The surface this nanobody covered on HesB, an Fe-S cluster assembly protein from Actinomycetota, was made mostly of strands, with a little helix and loop alongside. It offered hydrophobic side chains, accessible backbone groups and a few charges. The structures were computed, and every change in binding was a prediction, not a measurement.

Target sequence: MLTLTDTAADIVKQIADQVPDADASGLRISTTEQGAETGLTLTAAAVPEPGDQVLDEHGARVFLDETAAAILDDKVLDAQVQPDGAVAFDVAQQS

Starting nanobody: QVQLVETGGGLVQPGGSLRLSCTASGFDFDLFYMNWVRQAPGKGLEWLSGIGNFGKTTSYADSVKGRFTISRDNAKNTLYLQMNSLQPDDTAVYFCARNSLNAGYPGLEAIAYWGQGTQVTVSS

Predicted structure:
Amino acid sequence: MLTLTDTAADIVKQIADQVPDADASGLRISTTEQGAETGLTLTAAAVPEPGDQVLDEHGARVFLDETAAAILDDKVLDAQVQPDGAVAFDVAQQS
Amino acid sequence: QVQLVETGGGLVQPGGSLRLSCTASGFDFDLFYMNWVRQAPGKGLEWLSGIGNFGKTTSYADSVKGRFTISRDNAKNTLYLQMNSLQPDDTAVYFCARNSLNAGYPGLEAIAYWGQGTQVTVSS
């Protein structure tokens, strides 16, 4: 099961707070095909999609589509705020 | 720990070729967009090339298009840059660079991790 660093949890909460009129908002991680590549897409979401795995780490909500959930099952989500204010997400192995 | 280690730099004559390698460890290599960037003496960073996580898409700066070829071998966790027709203006430190998870596109602004760099010197 995906876990979050303290920093990632704080950032996920901040992202969710930007979604208007949504009490159950969170960060959705999904798989998409973009041209010839398959990758992970991270977006703010007001609600999970049907079939999503839903994680809640003290109000930091993450919604994973089935494929993303399998890819990230044994990972830790981390995040950092860049000098320009942008958020960079990363994954690491659980210890 | 994310580690990116560049090798293959050195001294080469004008018109020559080099192949740089970047060995990655500490992360799932095939989840990330990868880049080559260089910094010439006294200059800023110049993005050169990028490659998608499965190697199906590539992008090049105009300054190197046609001369440089980016590739990756996900089974070996290795990124490559084949550099042909090298000129003195290609002299620089060359960096392997990895994007953040949420950035599957080229450019300096998407880069979250950097290697230590390898020196390429083109001189007669």

Numbering is sequential along each chain and follows no antibody scheme. In the starting model, CDR1 lay against target Ile71, Lys75 and Val91, CDR2 ran beside target Ala36 to Thr38, and CDR3 met target Leu40, Leu42 and Val87 to Asp90. All mutations were in the binder. Each variant was compared with the working design, the best sequence up to that point.

## Variant 1: Leu101Asp

Leu101Asp in CDR3 was predicted to impair binding. The leucine had rested against target Leu40, Leu42 and Phe89, with a main-chain hydrogen bond to Phe89. The variant could not be placed reliably, but a carboxylate would probably be costly here, shedding water with no positive charge to pair with.

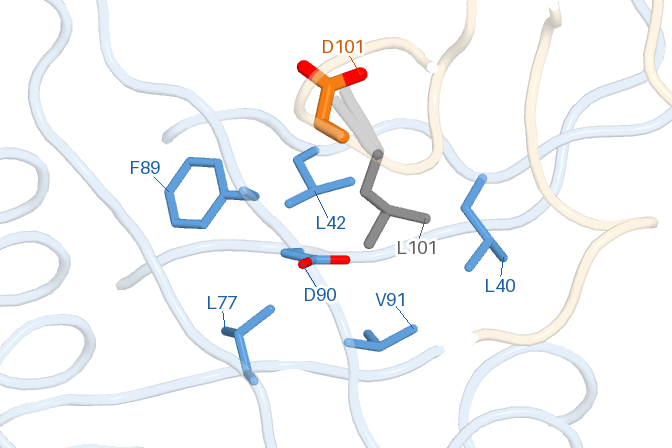
Leu101Asp laid onto the earlier pose, with the old side chain gray, the new one orange, and target residues including Leu40, Leu42 and Phe89 blue. Only one of the repeated predictions is pictured each time, with dashes for its possible hydrogen bonds; the text goes by what most predictions agree on, which may be fewer bonds.

## Variant 2: Lys56Ile

Predicted affinity fell with Lys56Ile in CDR2. The lysine had lain against target Ala36 and Glu37 and hydrogen-bonded to Glu37 through its backbone. No dependable pose emerged for isoleucine. A flexible, positive side chain may suit this acidic neighborhood better than a branched hydrocarbon.

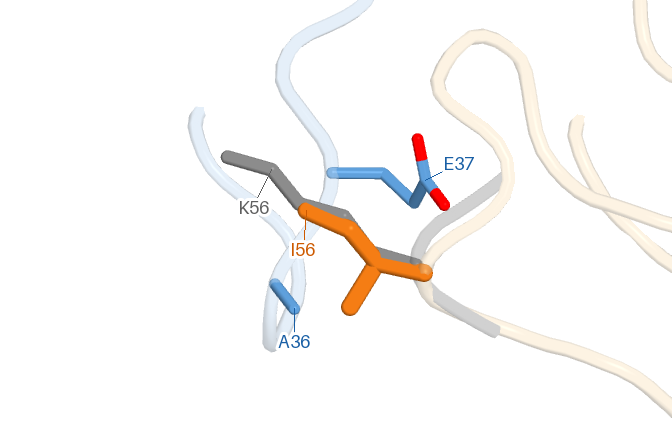
Lys56Ile laid onto the earlier pose, beside target Ala36 and Glu37.

## Variant 3: Lys56His, Arg98His, Ile111Asn

Lys56His in CDR2, combined with Arg98His and Ile111Asn in CDR3, was disfavored by the calculation. Besides changing the lysine next to target Glu37, it replaced an arginine salt-bridged to target Asp90 and an isoleucine that only grazed target Gln82. Histidine, shorter and mostly neutral, would be unlikely to preserve that bridge, though the pose was uncertain and the effects could not be separated.

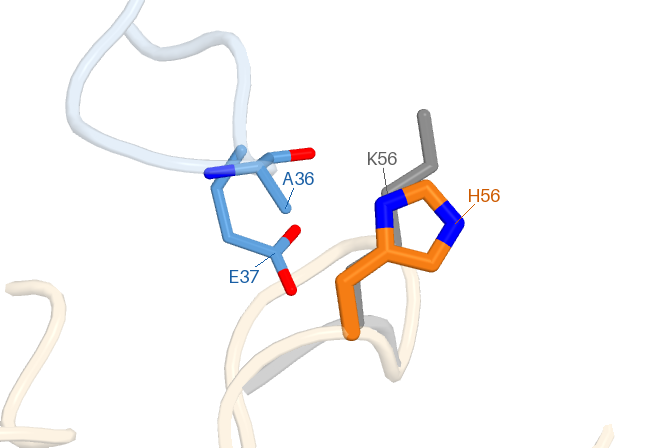
Lys56His laid onto the earlier pose, near target Ala36 and Glu37.

## Variant 4: Asn53Gln, Gly55His, Asn102Leu

For Asn53Gln and Gly55His in CDR2 with Asn102Leu in CDR3, the predicted effect was negative. Binder Asn53 had hydrogen-bonded to target Glu37 and Thr38, while binder Gly55 just brushed Glu37. Binder Asn102 had bonded to the backbone of target Val87 and Phe89. Without a trustworthy structure, the loss could not be assigned to any one mutation.

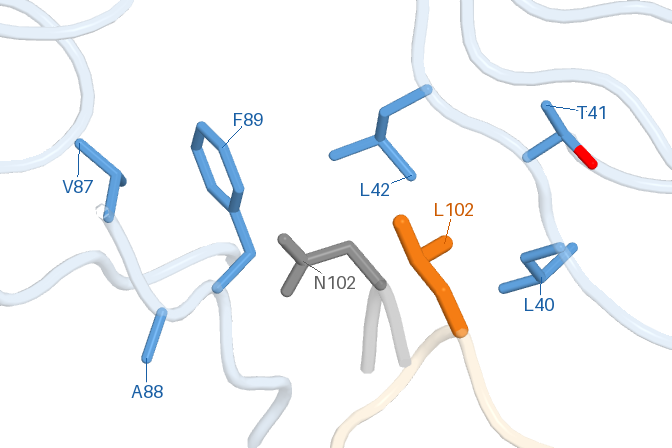
Asn102Leu with target Leu40, Leu42, Val87 and Phe89.

## Variant 5: Asp28Asn, Asn53His, Phe54Ile

Together, Asp28Asn in CDR1 and Asn53His and Phe54Ile in CDR2 were predicted to destabilize the complex. The aspartate had formed a salt bridge with target Lys75 and a hydrogen bond with Gln93, and both CDR2 residues had engaged target Glu37 and Thr38. Neutralizing the aspartate may have contributed, but the new binding geometry was unresolved.

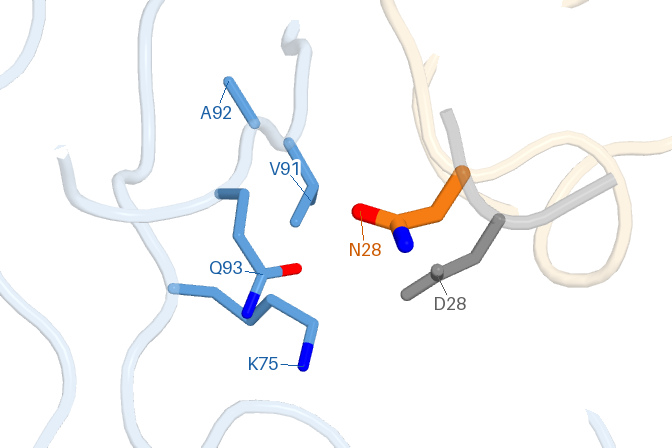
Asp28Asn with target Lys75, Val91, Ala92 and Gln93.

## Variant 6: Asn102Phe

With Asn102Phe in CDR3, predicted affinity rose sharply, and this became the working design. Asparagine's hydrogen bonds to the backbone of target Val87 and Phe89 gave way to a ring nestled among target Ile29, Leu40, Thr41, Leu42, Leu77 and Phe89. Covering that largely nonpolar patch probably outweighed the lost bonds.

There were losses elsewhere too. Binder Asp28 gave up its hydrogen bond to target Gln93, binder Thr57 its side-chain bond to target Glu37, and binder Leu101 its contact with target Leu42.

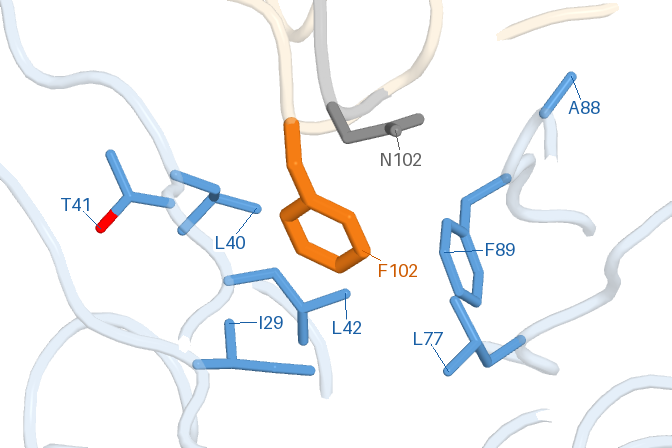
Asn102Phe among target Ile29, Leu40, Leu42, Leu77 and Phe89.

## Variant 7: Ser100Leu

Ser100Leu in CDR3 was strongly disfavored by the calculation. In the working design, the serine hydroxyl hydrogen-bonded to the backbone of target Phe89. Leucine's side chain cannot do that and might leave a polar backbone group covered but unpaired, although there was no reliable pose to confirm this.

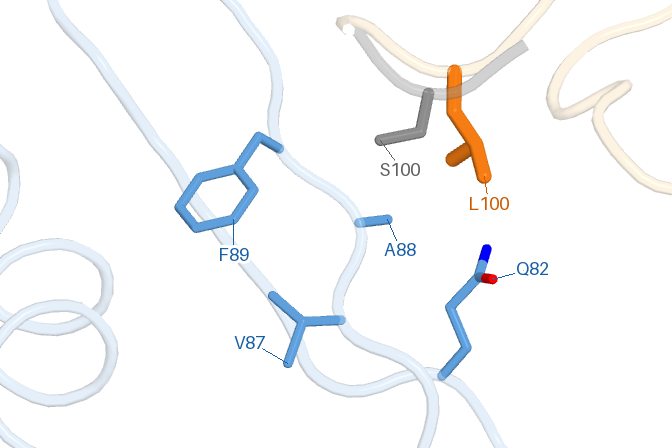
Ser100Leu with target Gln82, Val87, Ala88 and Phe89.

## Variant 8: Asp28Ile

Asp28Ile in CDR1 had a negative predicted effect. Isoleucine settled against target Lys75, Val91, Ala92 and Gln93, but the salt bridge to Lys75 was gone. Meanwhile, binder Arg98 gained a hydrogen bond to the backbone of target Phe89, and binder Phe102 lost contact with target Leu77. The added packing apparently did not repay the loss of an acid beside the lysine.

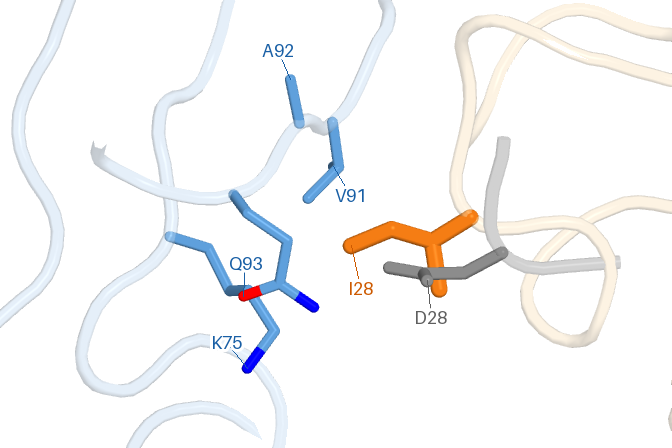
Asp28Ile beside target Lys75, Val91, Ala92 and Gln93.

## Variant 9: Asp28Gly, Lys56Phe

Pairing Asp28Gly in CDR1 with Lys56Phe in CDR2 made predicted affinity fall steeply. The first removed the salt bridge to target Lys75, and the second replaced the lysine lying along target Ala36 and Glu37. The complex could not be modelled with confidence, but losing complementary charge in both loops was a plausible cause.

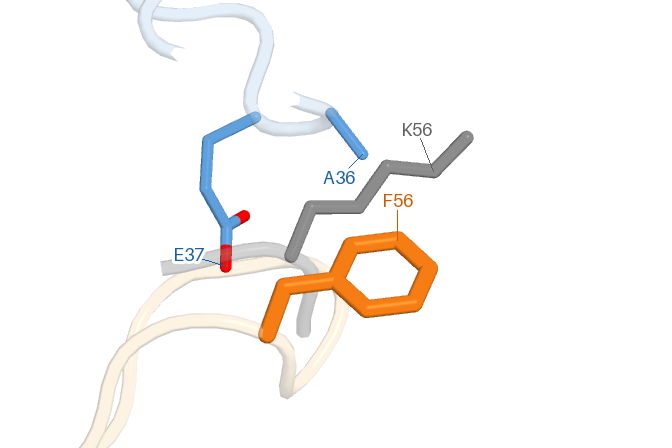
Lys56Phe with target Ala36 and Glu37.

## Variant 10: Arg98Glu

Arg98Glu in CDR3 was predicted to impair binding severely. It turned the salt-bridge partner of target Asp90 into another acid. No credible pose was obtained, so repulsion between the carboxylates remained an inference.

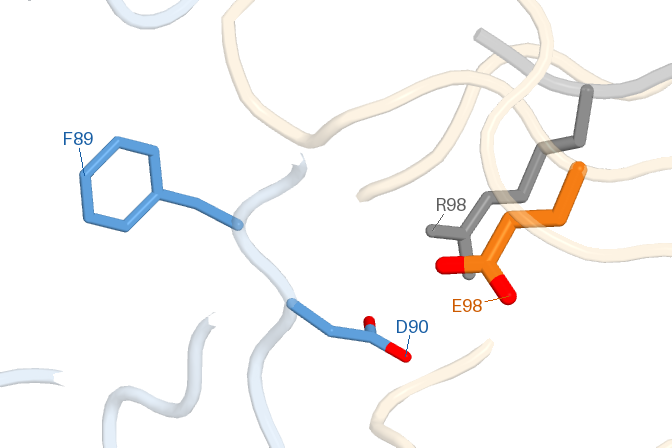
Arg98Glu near target Phe89 and Asp90.

## Variant 11: Gly52Val, Arg98Ile

Gly52Val in CDR2 plus Arg98Ile in CDR3 was predicted to destabilize the complex greatly. The glycine had made only glancing contact with target Glu37, and valine may have crowded the loop. Isoleucine could not replace arginine's charge pairing with target Asp90. The placement was uncertain, and either mutation could have contributed.

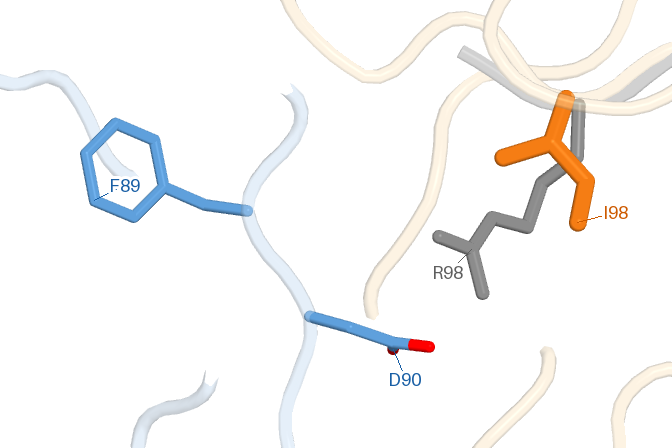
Arg98Ile laid onto the earlier pose, with target Phe89 and Asp90.

## Variant 12: Asn53Gly

The calculation disfavored Asn53Gly in CDR2. Asparagine had bonded through its backbone to target Glu37 and through its side chain to the backbone of Thr38, whereas glycine scarcely reached Thr38. Binder Phe54, Gly55 and Lys56 also lost their backbone hydrogen bonds to target Glu37. Glycine's flexibility may have loosened the turn that held those groups around the glutamate.

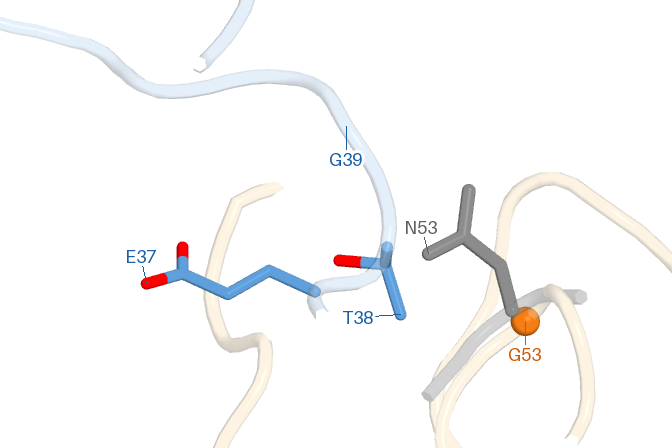
Asn53Gly beside target Glu37, Thr38 and Gly39.

## Variant 13: Leu31Met, Lys56Phe

Leu31Met in CDR1 with Lys56Phe in CDR2 lowered predicted affinity. Methionine rested against target Val91, where leucine had only skimmed Ile71 and Val91. Phenylalanine kept lysine's contacts with target Ala36 and Glu37, including the backbone hydrogen bond. The contacts therefore did not explain the result, though the missing positive charge might.

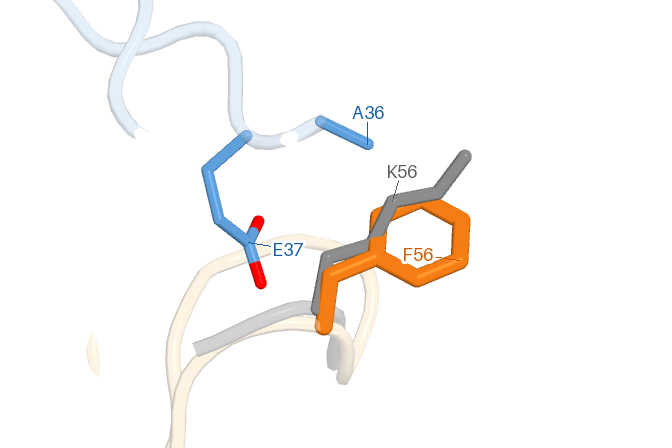
Lys56Phe next to target Ala36 and Glu37.

## Variant 14: Asn53Asp, Phe102Tyr, Tyr113Val

The predicted effect of Asn53Asp in CDR2 with Phe102Tyr and Tyr113Val in CDR3 was strongly negative. The first introduced an acid near target Glu37, and the second added a hydroxyl to the ring among target Leu40, Leu42 and Phe89. The third shortened a residue in marginal contact with target Asp90. Charge repulsion and hydroxyl burial were both possible costs, but no reliable structure distinguished them.

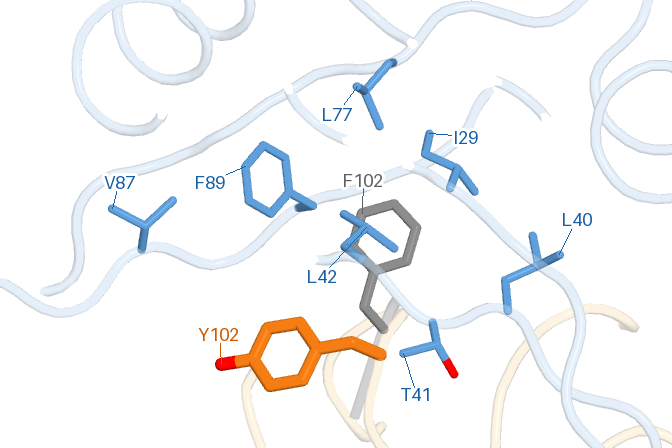
Phe102Tyr among target Ile29, Leu40, Leu42, Leu77 and Phe89.

## Variant 15: Asp28Glu, Phe54Lys, Ser100Asn

Asp28Glu, Phe54Lys and Ser100Asn, one in each CDR, were together predicted to improve binding, and all joined Phe102 in the working design. In place of the salt bridge, the longer Glu28 lay against target Lys75, Val91 and Ala92 and hydrogen-bonded to the backbone of Val91 and Gln93. Binder Lys54 kept the backbone bond to target Glu37 and brought a positive charge nearby. Binder Asn100 bonded to the backbone of target Val87 as well as Phe89.

Elsewhere, binder Leu31 and Phe32 gained packing with target Val91 and Asp90 respectively, and binder Arg98 bonded to the backbone of target Phe89. Binder Asn53 and Leu101 lost their bonds to the target backbone, and binder Phe102 left target Leu77. Better contact along the target strand may have helped, but no single mutation could be credited.

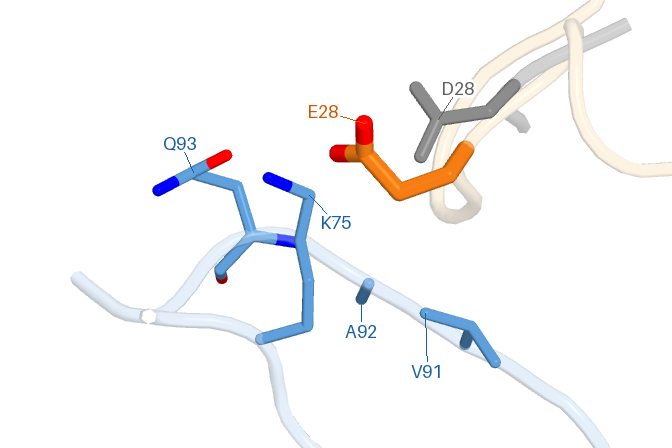
Asp28Glu with target Lys75, Val91, Ala92 and Gln93.

## Variant 16: Gly55Arg

Predicted affinity dropped sharply with Gly55Arg in CDR2. Arginine retained glycine's backbone hydrogen bond to target Glu37, so the contacts offered no explanation. The turn may need backbone angles that glycine adopts more easily than other residues.

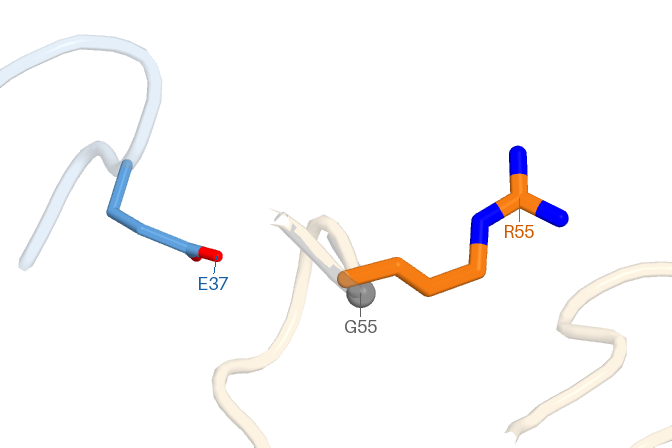
Gly55Arg beside target Glu37.

## Variant 17: Asn53Gln, Phe102Gly

Asn53Gln in CDR2 with Phe102Gly in CDR3 was favored by the calculation, and both were carried forward. The asparagine had by now only faint contact with target Glu37 and Thr38, while the longer glutamine hydrogen-bonded to target Gln34. Glycine gave up the ring's packing with target Ile29, Leu40, Thr41, Leu42 and Phe89, leaving only light contacts. Binder Leu101 shifted from target Leu40 to Leu42.

The contacts did not readily explain a gain after so much packing was removed. The new hydrogen bond and a more adaptable CDR3 may have compensated, but neither mutation was tried alone.

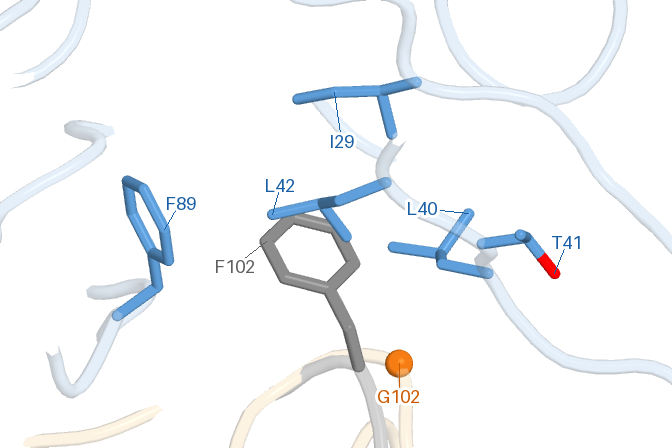
Phe102Gly with target Ile29, Leu40, Thr41, Leu42 and Phe89.

## Variant 18: Leu31Phe

Leu31Phe in CDR1 left predicted affinity essentially unchanged and was not kept. Leucine had contacted target Ile71 and Val91, and the ring additionally reached target Leu40, Leu72 and Lys75. Leucine perhaps already supplied most of the useful hydrophobic burial there.

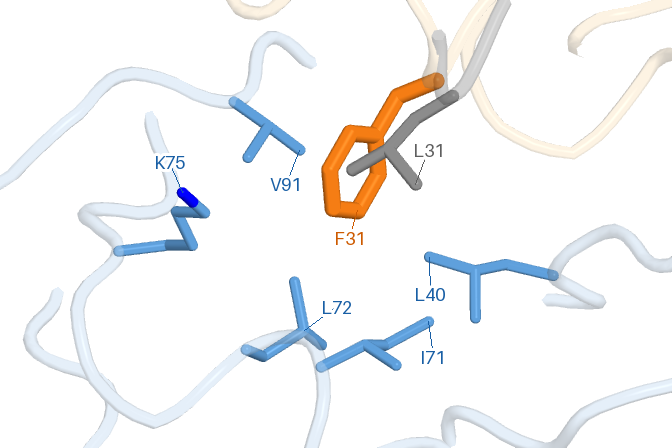
Leu31Phe among target Leu40, Ile71, Leu72, Lys75 and Val91.

## The final design and the target's preferences

The best design overall was variant 17, which differed from the start by Asp28Glu, Asn53Gln, Phe54Lys, Ser100Asn and Asn102Gly. The calculation favored it over the start by a large margin, and its interface was modelled with confidence.

Final nanobody: QVQLVETGGGLVQPGGSLRLSCTASGFEFDLFYMNWVRQAPGKGLEWLSGIGQKGKTTSYADSVKGRFTISRDNAKNTLYLQMNSLQPDDTAVYFCARNNLGAGYPGLEAIAYWGQGTQVTVSS

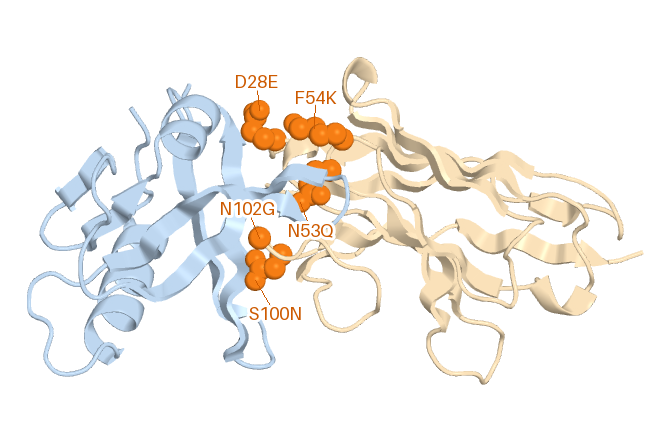
The whole final complex, with the target pale blue, the binder pale orange and side chains that differ from the start as orange spheres.

In the binder's CDR3, the predictions favored arginine at 98 to pair with target Asp90, a small hydrogen-bonding side chain at 100 facing the target backbone, and hydrophobic Leu101 against target Leu42, Phe89 and Val91. Binder Tyr113 added hydrogen bonds to target Gln80 and Asp90. Position 102 had more than one solution: phenylalanine was strongly favored over asparagine, yet glycine was favored in a later background when paired with Gln53.

In CDR2, they favored a turn presenting the backbone of residues 54 to 57 to target Glu37, with glycine at 55, lysine at 56 and an amide side chain at 53. In CDR1, they favored an acid at 28, which in the final model again formed a salt bridge with target Lys75. Leucine was sufficient at 31.

The predictions argued against a negative charge at binder 98 or 101, a bulky hydrocarbon at 100, hydrophobic replacements at 28 or 56, glycine at 53 and arginine at 55. On this surface, extra packing alone was an unreliable guide, and the favored designs combined it with complementary charges and hydrogen bonds involving the backbone.